Designing a minibinder against a CYTH domain protein

The target is a CYTH domain-containing protein from a Rhodocyclaceae bacterium. Its site spans a largely hydrophobic set of strands, a neighbouring helical region with both acidic and nonpolar side chains, and adjoining loops.

Target sequence: MPIEIERKYLVQDANVVAGLGGDRIVQGYAVKERGHMSVRVRIFEDREAAFLTLKSPLQGLRRDEYEYPIPIDDARVMLTNHCNHRIVRKTRYQVFAHGQCFEIDVFDGVHRGLVIAELELRDEHQRVVRPHWLGEEVSDDRRYGNFSLALQERAHLLAVQGCSDGPGTRAGEFAA

The starting binder, 69 residues long: MKRKRMAMIRVPADPDNPSAEGDRLVIYLPRDDGTYDVIEINMANPFSPPRVRRATPEDERLIARELAQ

Predicted structure:
Amino acid sequence: MPIEIERKYLVQDANVVAGLGGDRIVQGYAVKERGHMSVRVRIFEDREAAFLTLKSPLQGLRRDEYEYPIPIDDARVMLTNHCNHRIVRKTRYQVFAHGQCFEIDVFDGVHRGLVIAELELRDEHQRVVRPHWLGEEVSDDRRYGNFSLALQERAHLLAVQGCSDGPGTRAGEFAA
Amino acid sequence: MKRKRMAMIRVPADPDNPSAEGDRLVIYLPRDDGTYDVIEINMANPFSPPRVRRATPEDERLIARELAQ
Repeated sequence: MPIEIERKYLVQDANVVAGLGGDRIVQGYAVKERGHMSVRVRIFEDREAAFLTLKSPLQGLRRDEYEYPIPIDDARVMLTNHCNHRIVRKTRYQVFAHGQCFEIDVFDGVHRGLVIAELELRDEHQRVVRPHWLGEEVSDDRRYGNFSLALQERAHLLAVQGCSDGPGTRAGEFAA
Repeated sequence: MKRKRMAMIRVPADPDNPSAEGDRLVIYLPRDDGTYDVIEINMANPFSPPRVRRATPEDERLIARELAQ
């Protein structure tokens, strides 16, 4: 069963990634609607690899996750044509502490300066040994979800362009 | 010769022939042999696993209609 269980934290000392090599990531959301399976595309730019990821709604710390490698050209089409600018850019680092592998995301763009650690758990009750650089847990704070960050990137992009060129509906922007 | 384009199509439940499936999101990923891999997502039940299958002739007709300019 493809279950993802994770905790998410702010990072209070970004020097934890100093000198490490990271993976540059561009990711976008083709479908992200409450109560539905989400559809996310992700490109690892330095490896030229791309993935389609489907996730069920969160239940506590758990969700079902299905990940499919896809041709990078198809991923680029999805990012350009199907994500409606809901795109976030970040560099991901892996840092081991106390036998735990943290994925530390250093965000770019509007969110430059934001650093978030994620820890995959074997089960919901796994005790986390906190290294000194680990800050506040934000697992249930939707403001730090990648989709919310992507919506803010889109909002900034539209604001920089001045006027909306599409007199269409903005109703979907109320549901974060 | 030309690689087919990917497509992503919302397919509503068919009111005249309701199978057990409701609305679906269908992602068509082209293969090098000119066919498609298909990933189907049940929009009515987000805890139902996606289905992965090969495209049928009916899928090919739906794709062609969707991509018609």

At the outset, binder Met6 and Met8 lie against the target's helical region, with Arg3 forming a salt bridge to target Asp74. Binder Ile27, Leu29, Ile39 and Ile41 cover target Leu52, Ile70, Tyr68 and Leu54, while the binder loop from Met43 to Pro50 reaches target His36, Pro57 and Tyr66. All structures and binding effects here come from computation on modelled complexes, and none is measured. Each variant is built on, and compared with, the working design, meaning the best one so far.

I41V+V52R improves predicted binding. In the binder's third strand, Val41 keeps target Met37 but loses Leu54, and in the fourth, Arg52 only grazes the Tyr68 ring that valine rested on. Elsewhere, binder Met6 gains Ile70 and a backbone hydrogen bond to Asp74. Since both replaced positions lose contact, the benefit may lie in how the rest of the binder settles. Both replacements enter the working design.

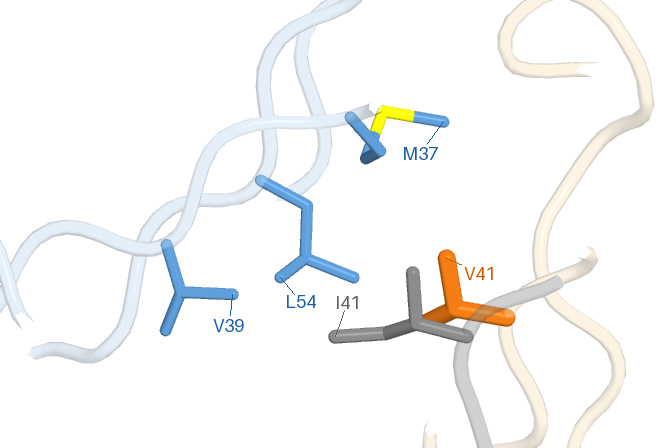
I41V beside target Met37, Val39 and Leu54, with the old side chain in gray, the new in orange and target residues in blue. The close-ups each come from a single predicted structure, whose polar contacts are dashed; the discussion ignores those that don't recur across predictions.

With M6E+A7I+I39L, predicted binding is greatly reduced, and no reliable complex emerges. Binder Met6 had packed against target Leu52, Ile70, Asp74 and Met78, and Ile39 against Tyr68, while Ala7 had no steady contact. Glutamate would bring a negative charge among nonpolar groups and close to Asp74, a plausible cause that the triple replacement cannot establish.

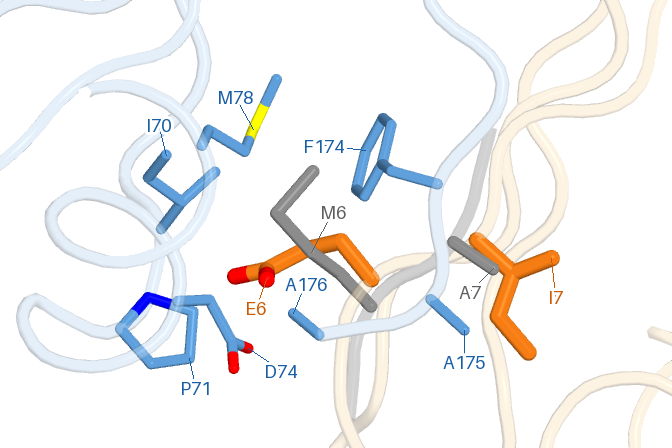
M6E and A7I laid onto the earlier pose, near target Ile70, Asp74 and Met78.

L29I improves predicted binding. In the second strand, Leu29 touched target Tyr68, whereas Ile29 reaches both Tyr68 and Ile70, and binder Met6 gains Pro71. Isoleucine has the same volume as leucine but branches nearer the backbone, which suits a strand and probably fits this hydrophobic patch better. Ile29 is carried forward.

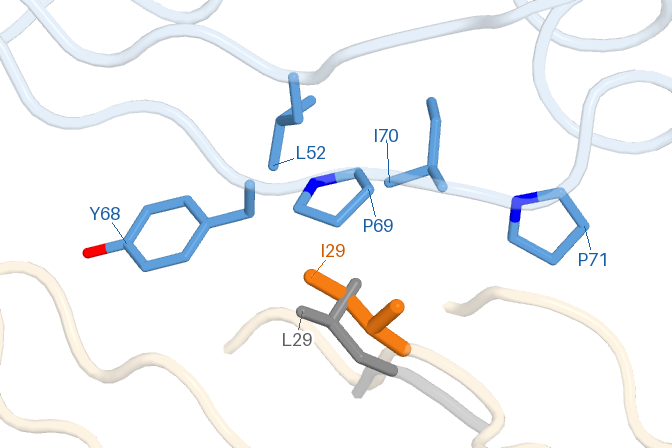
L29I among target Leu52, Tyr68, Ile70 and Pro71.

Predicted binding is reduced by M6Q+M8S. Gln6 touches target Val77 in place of methionine's broad contact with Ile70, Pro71, Asp74 and Met78, and position 8 makes only glancing contact before and after. The binder shifts, losing its salt bridges from Arg3 to Asp74 and from Arg10 to Glu33. Two polar side chains apparently hold this end less well than two methionines.

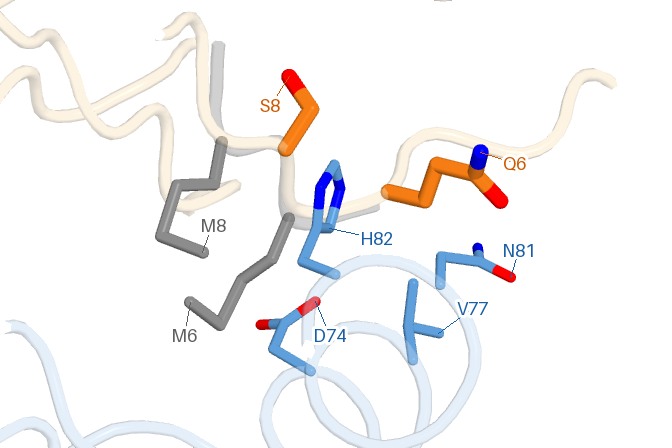
M6Q and M8S near target Asp74, Val77 and His82, with the old binder laid onto the new pose.

A7F+R10H+R52I sharply reduces predicted binding. Position 7 still has no steady partner, and Ile52 packs on target Tyr68 as Arg52 does in the working design. The clearest difference is in the first strand, where the shorter, mostly neutral His10 drops arginine's salt bridge to target Glu33. That loss may contribute, though it is not tested alone.

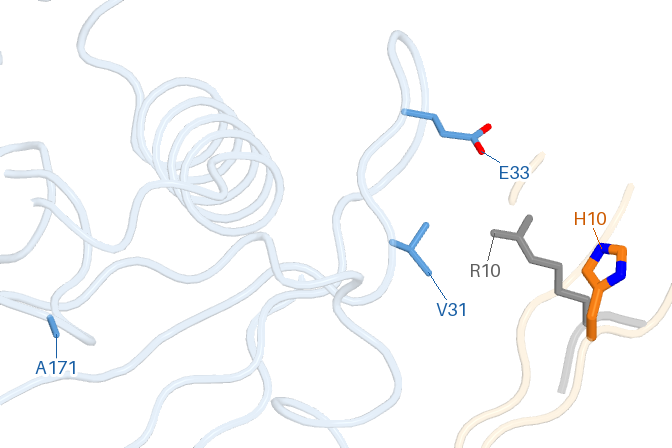
R10H near target Val31 and Glu33.

L25I+F47Y+P50A also brings a large reduction in predicted binding, leaving the binder's placement uncertain. Binder Leu25 was marginal to the interface, but Phe47 lay on target Ser56, Pro57 and Gln59, and Pro50 on Met37, Leu54 and Tyr66. Alanine offers less surface and less backbone restraint than proline, so the loop may lose both packing and shape.

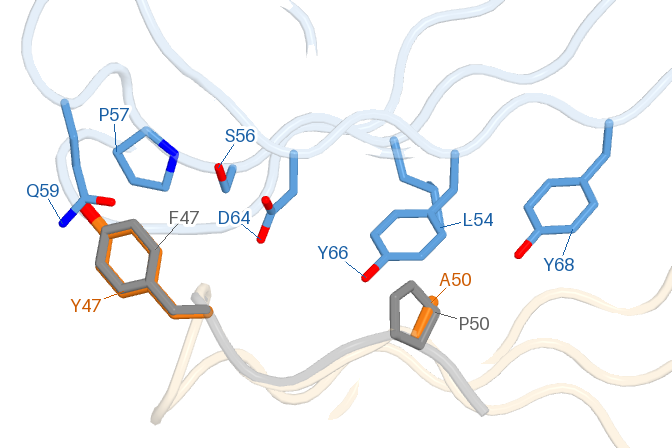
F47Y and P50A with target Leu54, Pro57, Gln59 and Tyr66.

P46A leaves predicted binding essentially unchanged. Ala46 gives up target Gly35 but keeps His36 and Pro57, suggesting that a small side chain suffices at this point in the loop. The working design retains proline.

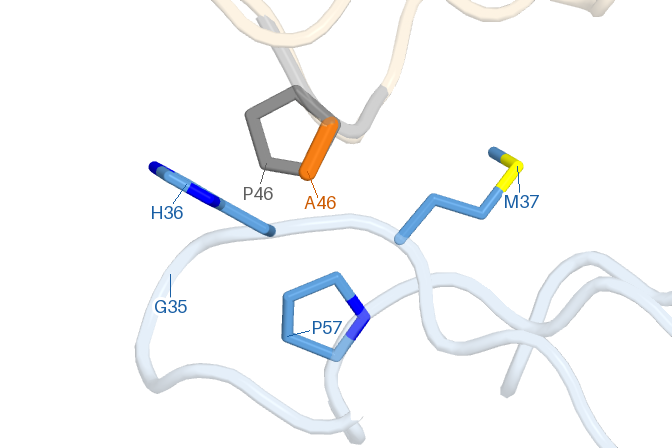
P46A beside target Gly35, His36 and Pro57.

For M6Q+S48N+L67V, predicted binding is reduced. Position 48 still only brushes target Met37, and position 67, in the binder's helix, has no steady contact. Gln6 packs on Asp74, Val77 and Met78 and hydrogen-bonds to His82, but loses Ile70, Pro71 and the backbone bond to Asp74. A new polar contact seemingly does not make up for what methionine supplies.

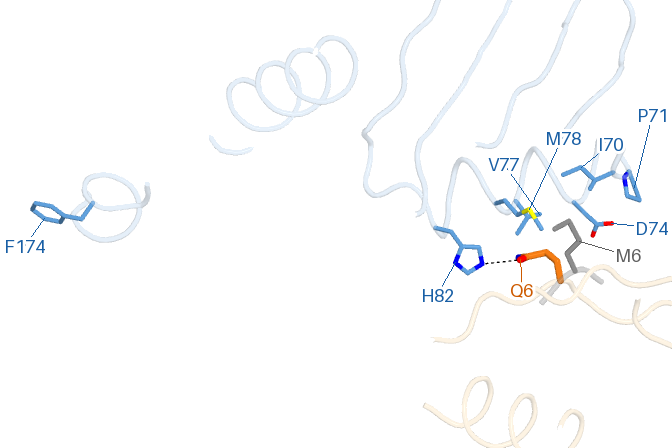
M6Q among target Ile70, Asp74, Met78 and His82.

R5K+M6W+R10L greatly reduces predicted binding and yields no dependable model of the complex. The replacements affect Met6 and two binder salt bridges, from Arg5 to target Asp74 and from Arg10 to Glu33. Tryptophan may be too bulky and rigid for methionine's place, and leucine cannot pair with a carboxylate.

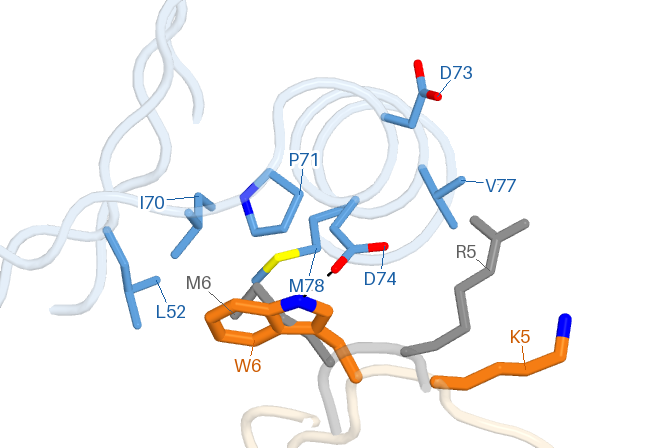
M6W and R5K near target Ile70, Asp73, Asp74 and Met78.

Predicted binding is about the same with V26L. Neither side chain makes steady target contact from this second-strand position, and small contact changes elsewhere have no clear net effect. Val26 stays.

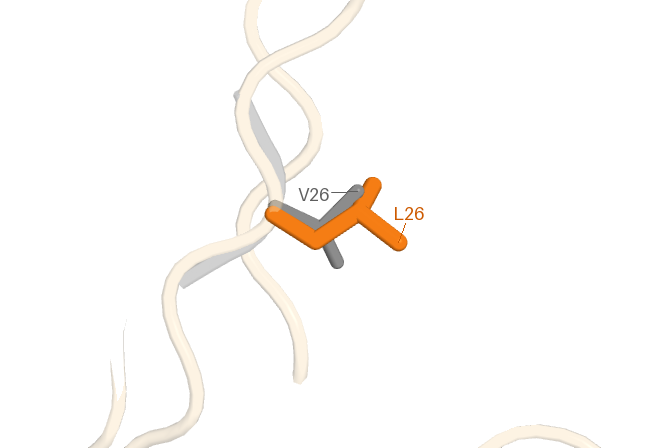
V26L, with no target residue close enough to be drawn.

L67Q likewise leaves predicted binding unchanged. This helix position has no lasting contact as leucine or glutamine, which probably explains its tolerance of a polar group. The replacement is not kept.

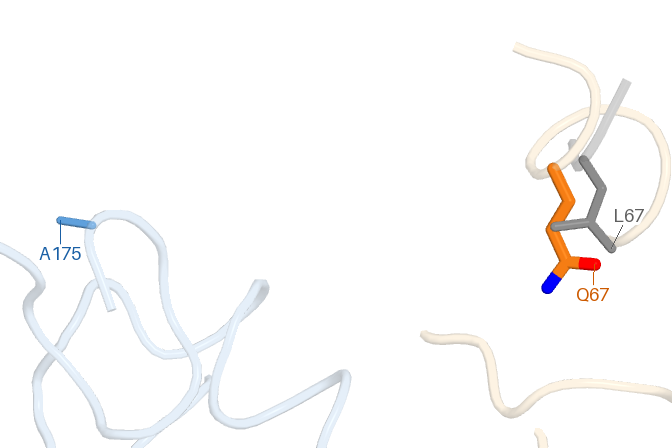
L67Q near target Ala175.

Under I39W+F47L+P50E, predicted binding falls steeply, and the binder cannot be placed with confidence. A large ring replaces the isoleucine on target Tyr68, the aromatic contact with Pro57 is removed, and a charge takes proline's place against Met37, Leu54 and Tyr66. Any of these could disturb a closely fitted nonpolar surface.

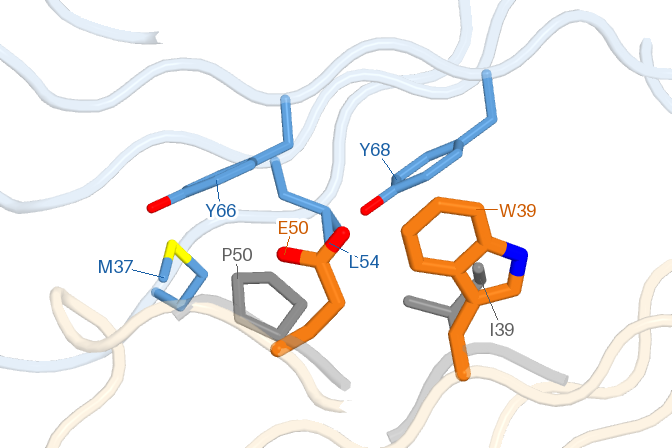
I39W and P50E laid onto the earlier pose, with target Met37, Leu54, Tyr66 and Tyr68.

R5K alone makes no appreciable difference to predicted binding. Lys5 only skims target Asp74, where arginine formed a salt bridge, so that bridge appears dispensable. The earlier loss with R5K+M6W+R10L therefore more likely comes from the other two replacements. The working design keeps Arg5.

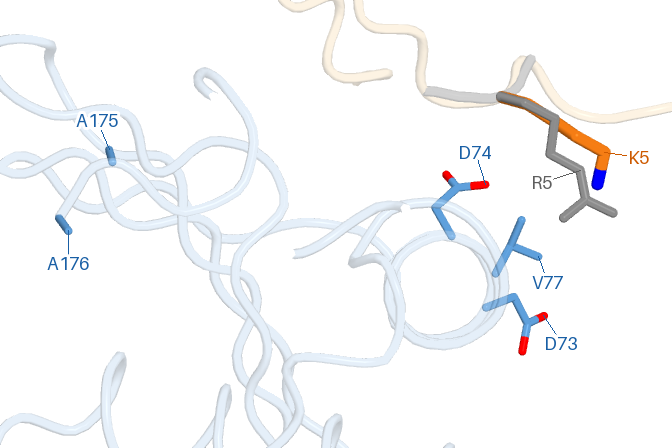
R5K near target Asp73, Asp74 and Val77.

Predicted binding is improved by P30H+V38A+P46A. Binder Pro30 packed on target Pro71, whereas His30 packs on Asp74 and hydrogen-bonds to it through both backbone and side chain. Histidine has hydrogen-bond donors that proline lacks, well suited to a carboxylate. Binder Met6 trades Ile70 and Pro71 for Val77, Met8 gains Ala30 and His82, and Arg3 loses its bridge to Asp74. Position 38 has no steady contact, and Ala46 again keeps His36 and Pro57, so His30 is the likeliest contributor, although it is not isolated. All three replacements join the working design.

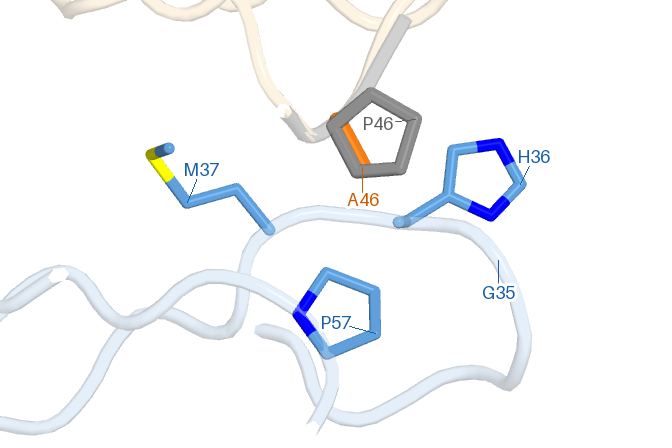
P46A with target Gly35, His36, Met37 and Pro57.

I39T+P50L reduces predicted binding severely, with no trustworthy arrangement of the two chains. Threonine offers target Tyr68 less nonpolar surface than isoleucine did. Leucine remains hydrophobic toward Met37, Leu54 and Tyr66 but lacks proline's ring, hinting that shape matters as well as polarity.

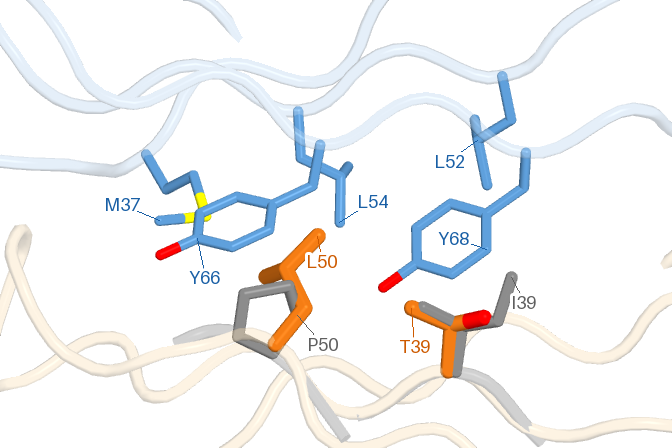
P50L and I39T laid onto the earlier pose, near target Met37, Leu54, Tyr66 and Tyr68.

A large reduction in predicted binding follows M8A+H30Y+S48T. Tyr30 keeps the backbone bond to target Asp74 but loses histidine's side-chain bond and packing. Ala8 gives up Ala30 and scarcely reaches His82, while position 48 remains peripheral. Binder Met6 also loses Asp74, Val77 and Met78, so the grip on the helical region appears to loosen broadly.

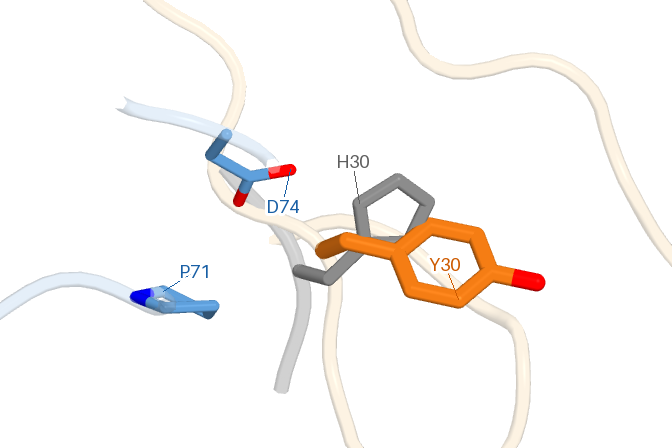
H30Y beside target Pro71 and Asp74.

With I29Y+I39F, predicted binding is much reduced. Tyr29 keeps target Ile70 and adds Asp74, while Phe39 leaves Tyr68 for Leu52. The aromatic rings may fit this patch less well than the compact isoleucines, though the contacts alone do not explain so large a loss.

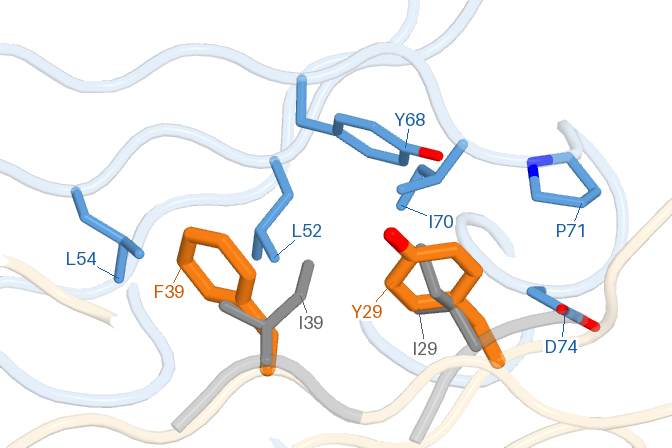
I29Y and I39F among target Leu52, Tyr68, Ile70 and Asp74.

I29M+F47T+P50A greatly reduces predicted binding, and no convincing complex forms in the model. Flexible methionine replaces the isoleucine on target Ile70, and smaller side chains replace the rings that covered Pro57 and Tyr66. Every variant that alters binder Pro50 loses a reliable placement, although each carries other replacements too.

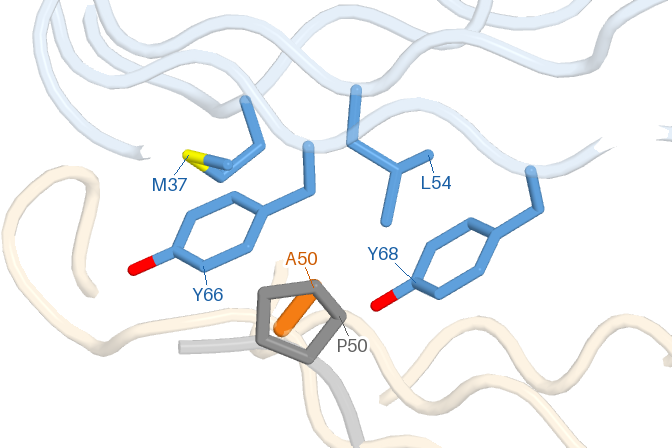
P50A near target Met37, Leu54, Tyr66 and Tyr68.

The best design overall carries L29I+P30H+V38A+I41V+P46A+V52R. Its modelled interface is confident, and its predicted binding is greatly improved over the start.

Final sequence: MKRKRMAMIRVPADPDNPSAEGDRLVIYIHRDDGTYDAIEVNMANAFSPPRRRRATPEDERLIARELAQ

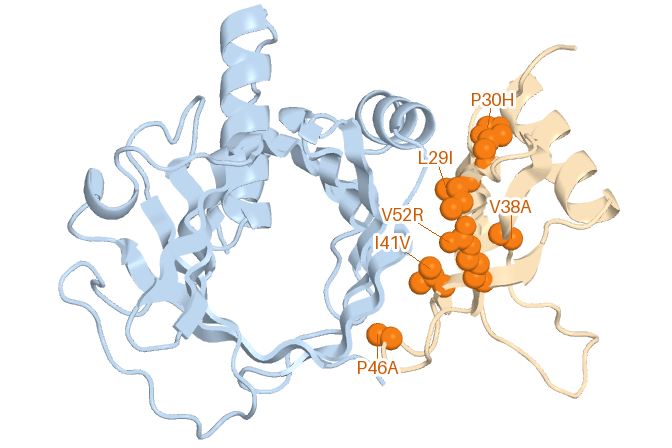
The final complex, with the target in pale blue, the binder in pale orange and side chains that differ from the start as orange spheres.

The predictions favor compact, branched hydrophobic side chains over the target's strands: binder Ile27 on Val39 and Leu52, Ile29 on Ile70, Ile39 on Tyr68, and Val41 on Met37 and Leu54. At the helical region they favor flexible nonpolar Met6 and Met8, with a hydrogen-bond donor such as His30 facing target Asp74. In the binder's loop they favor Phe47 against target Pro57 and rigid Pro50 against Met37, Leu54 and Tyr66. Positions 5, 26, 46 and 67 tolerate the replacements tried singly.

The changes to avoid are polar or bulky residues at binder position 6, small ones at 8, aromatic ones at 29, loss of Arg10 or His30, and replacement of Ile39, Phe47 or Pro50. These cautions come from combined replacements, so they are less certain than the predicted benefit of Ile29, the one improvement traced to a single residue.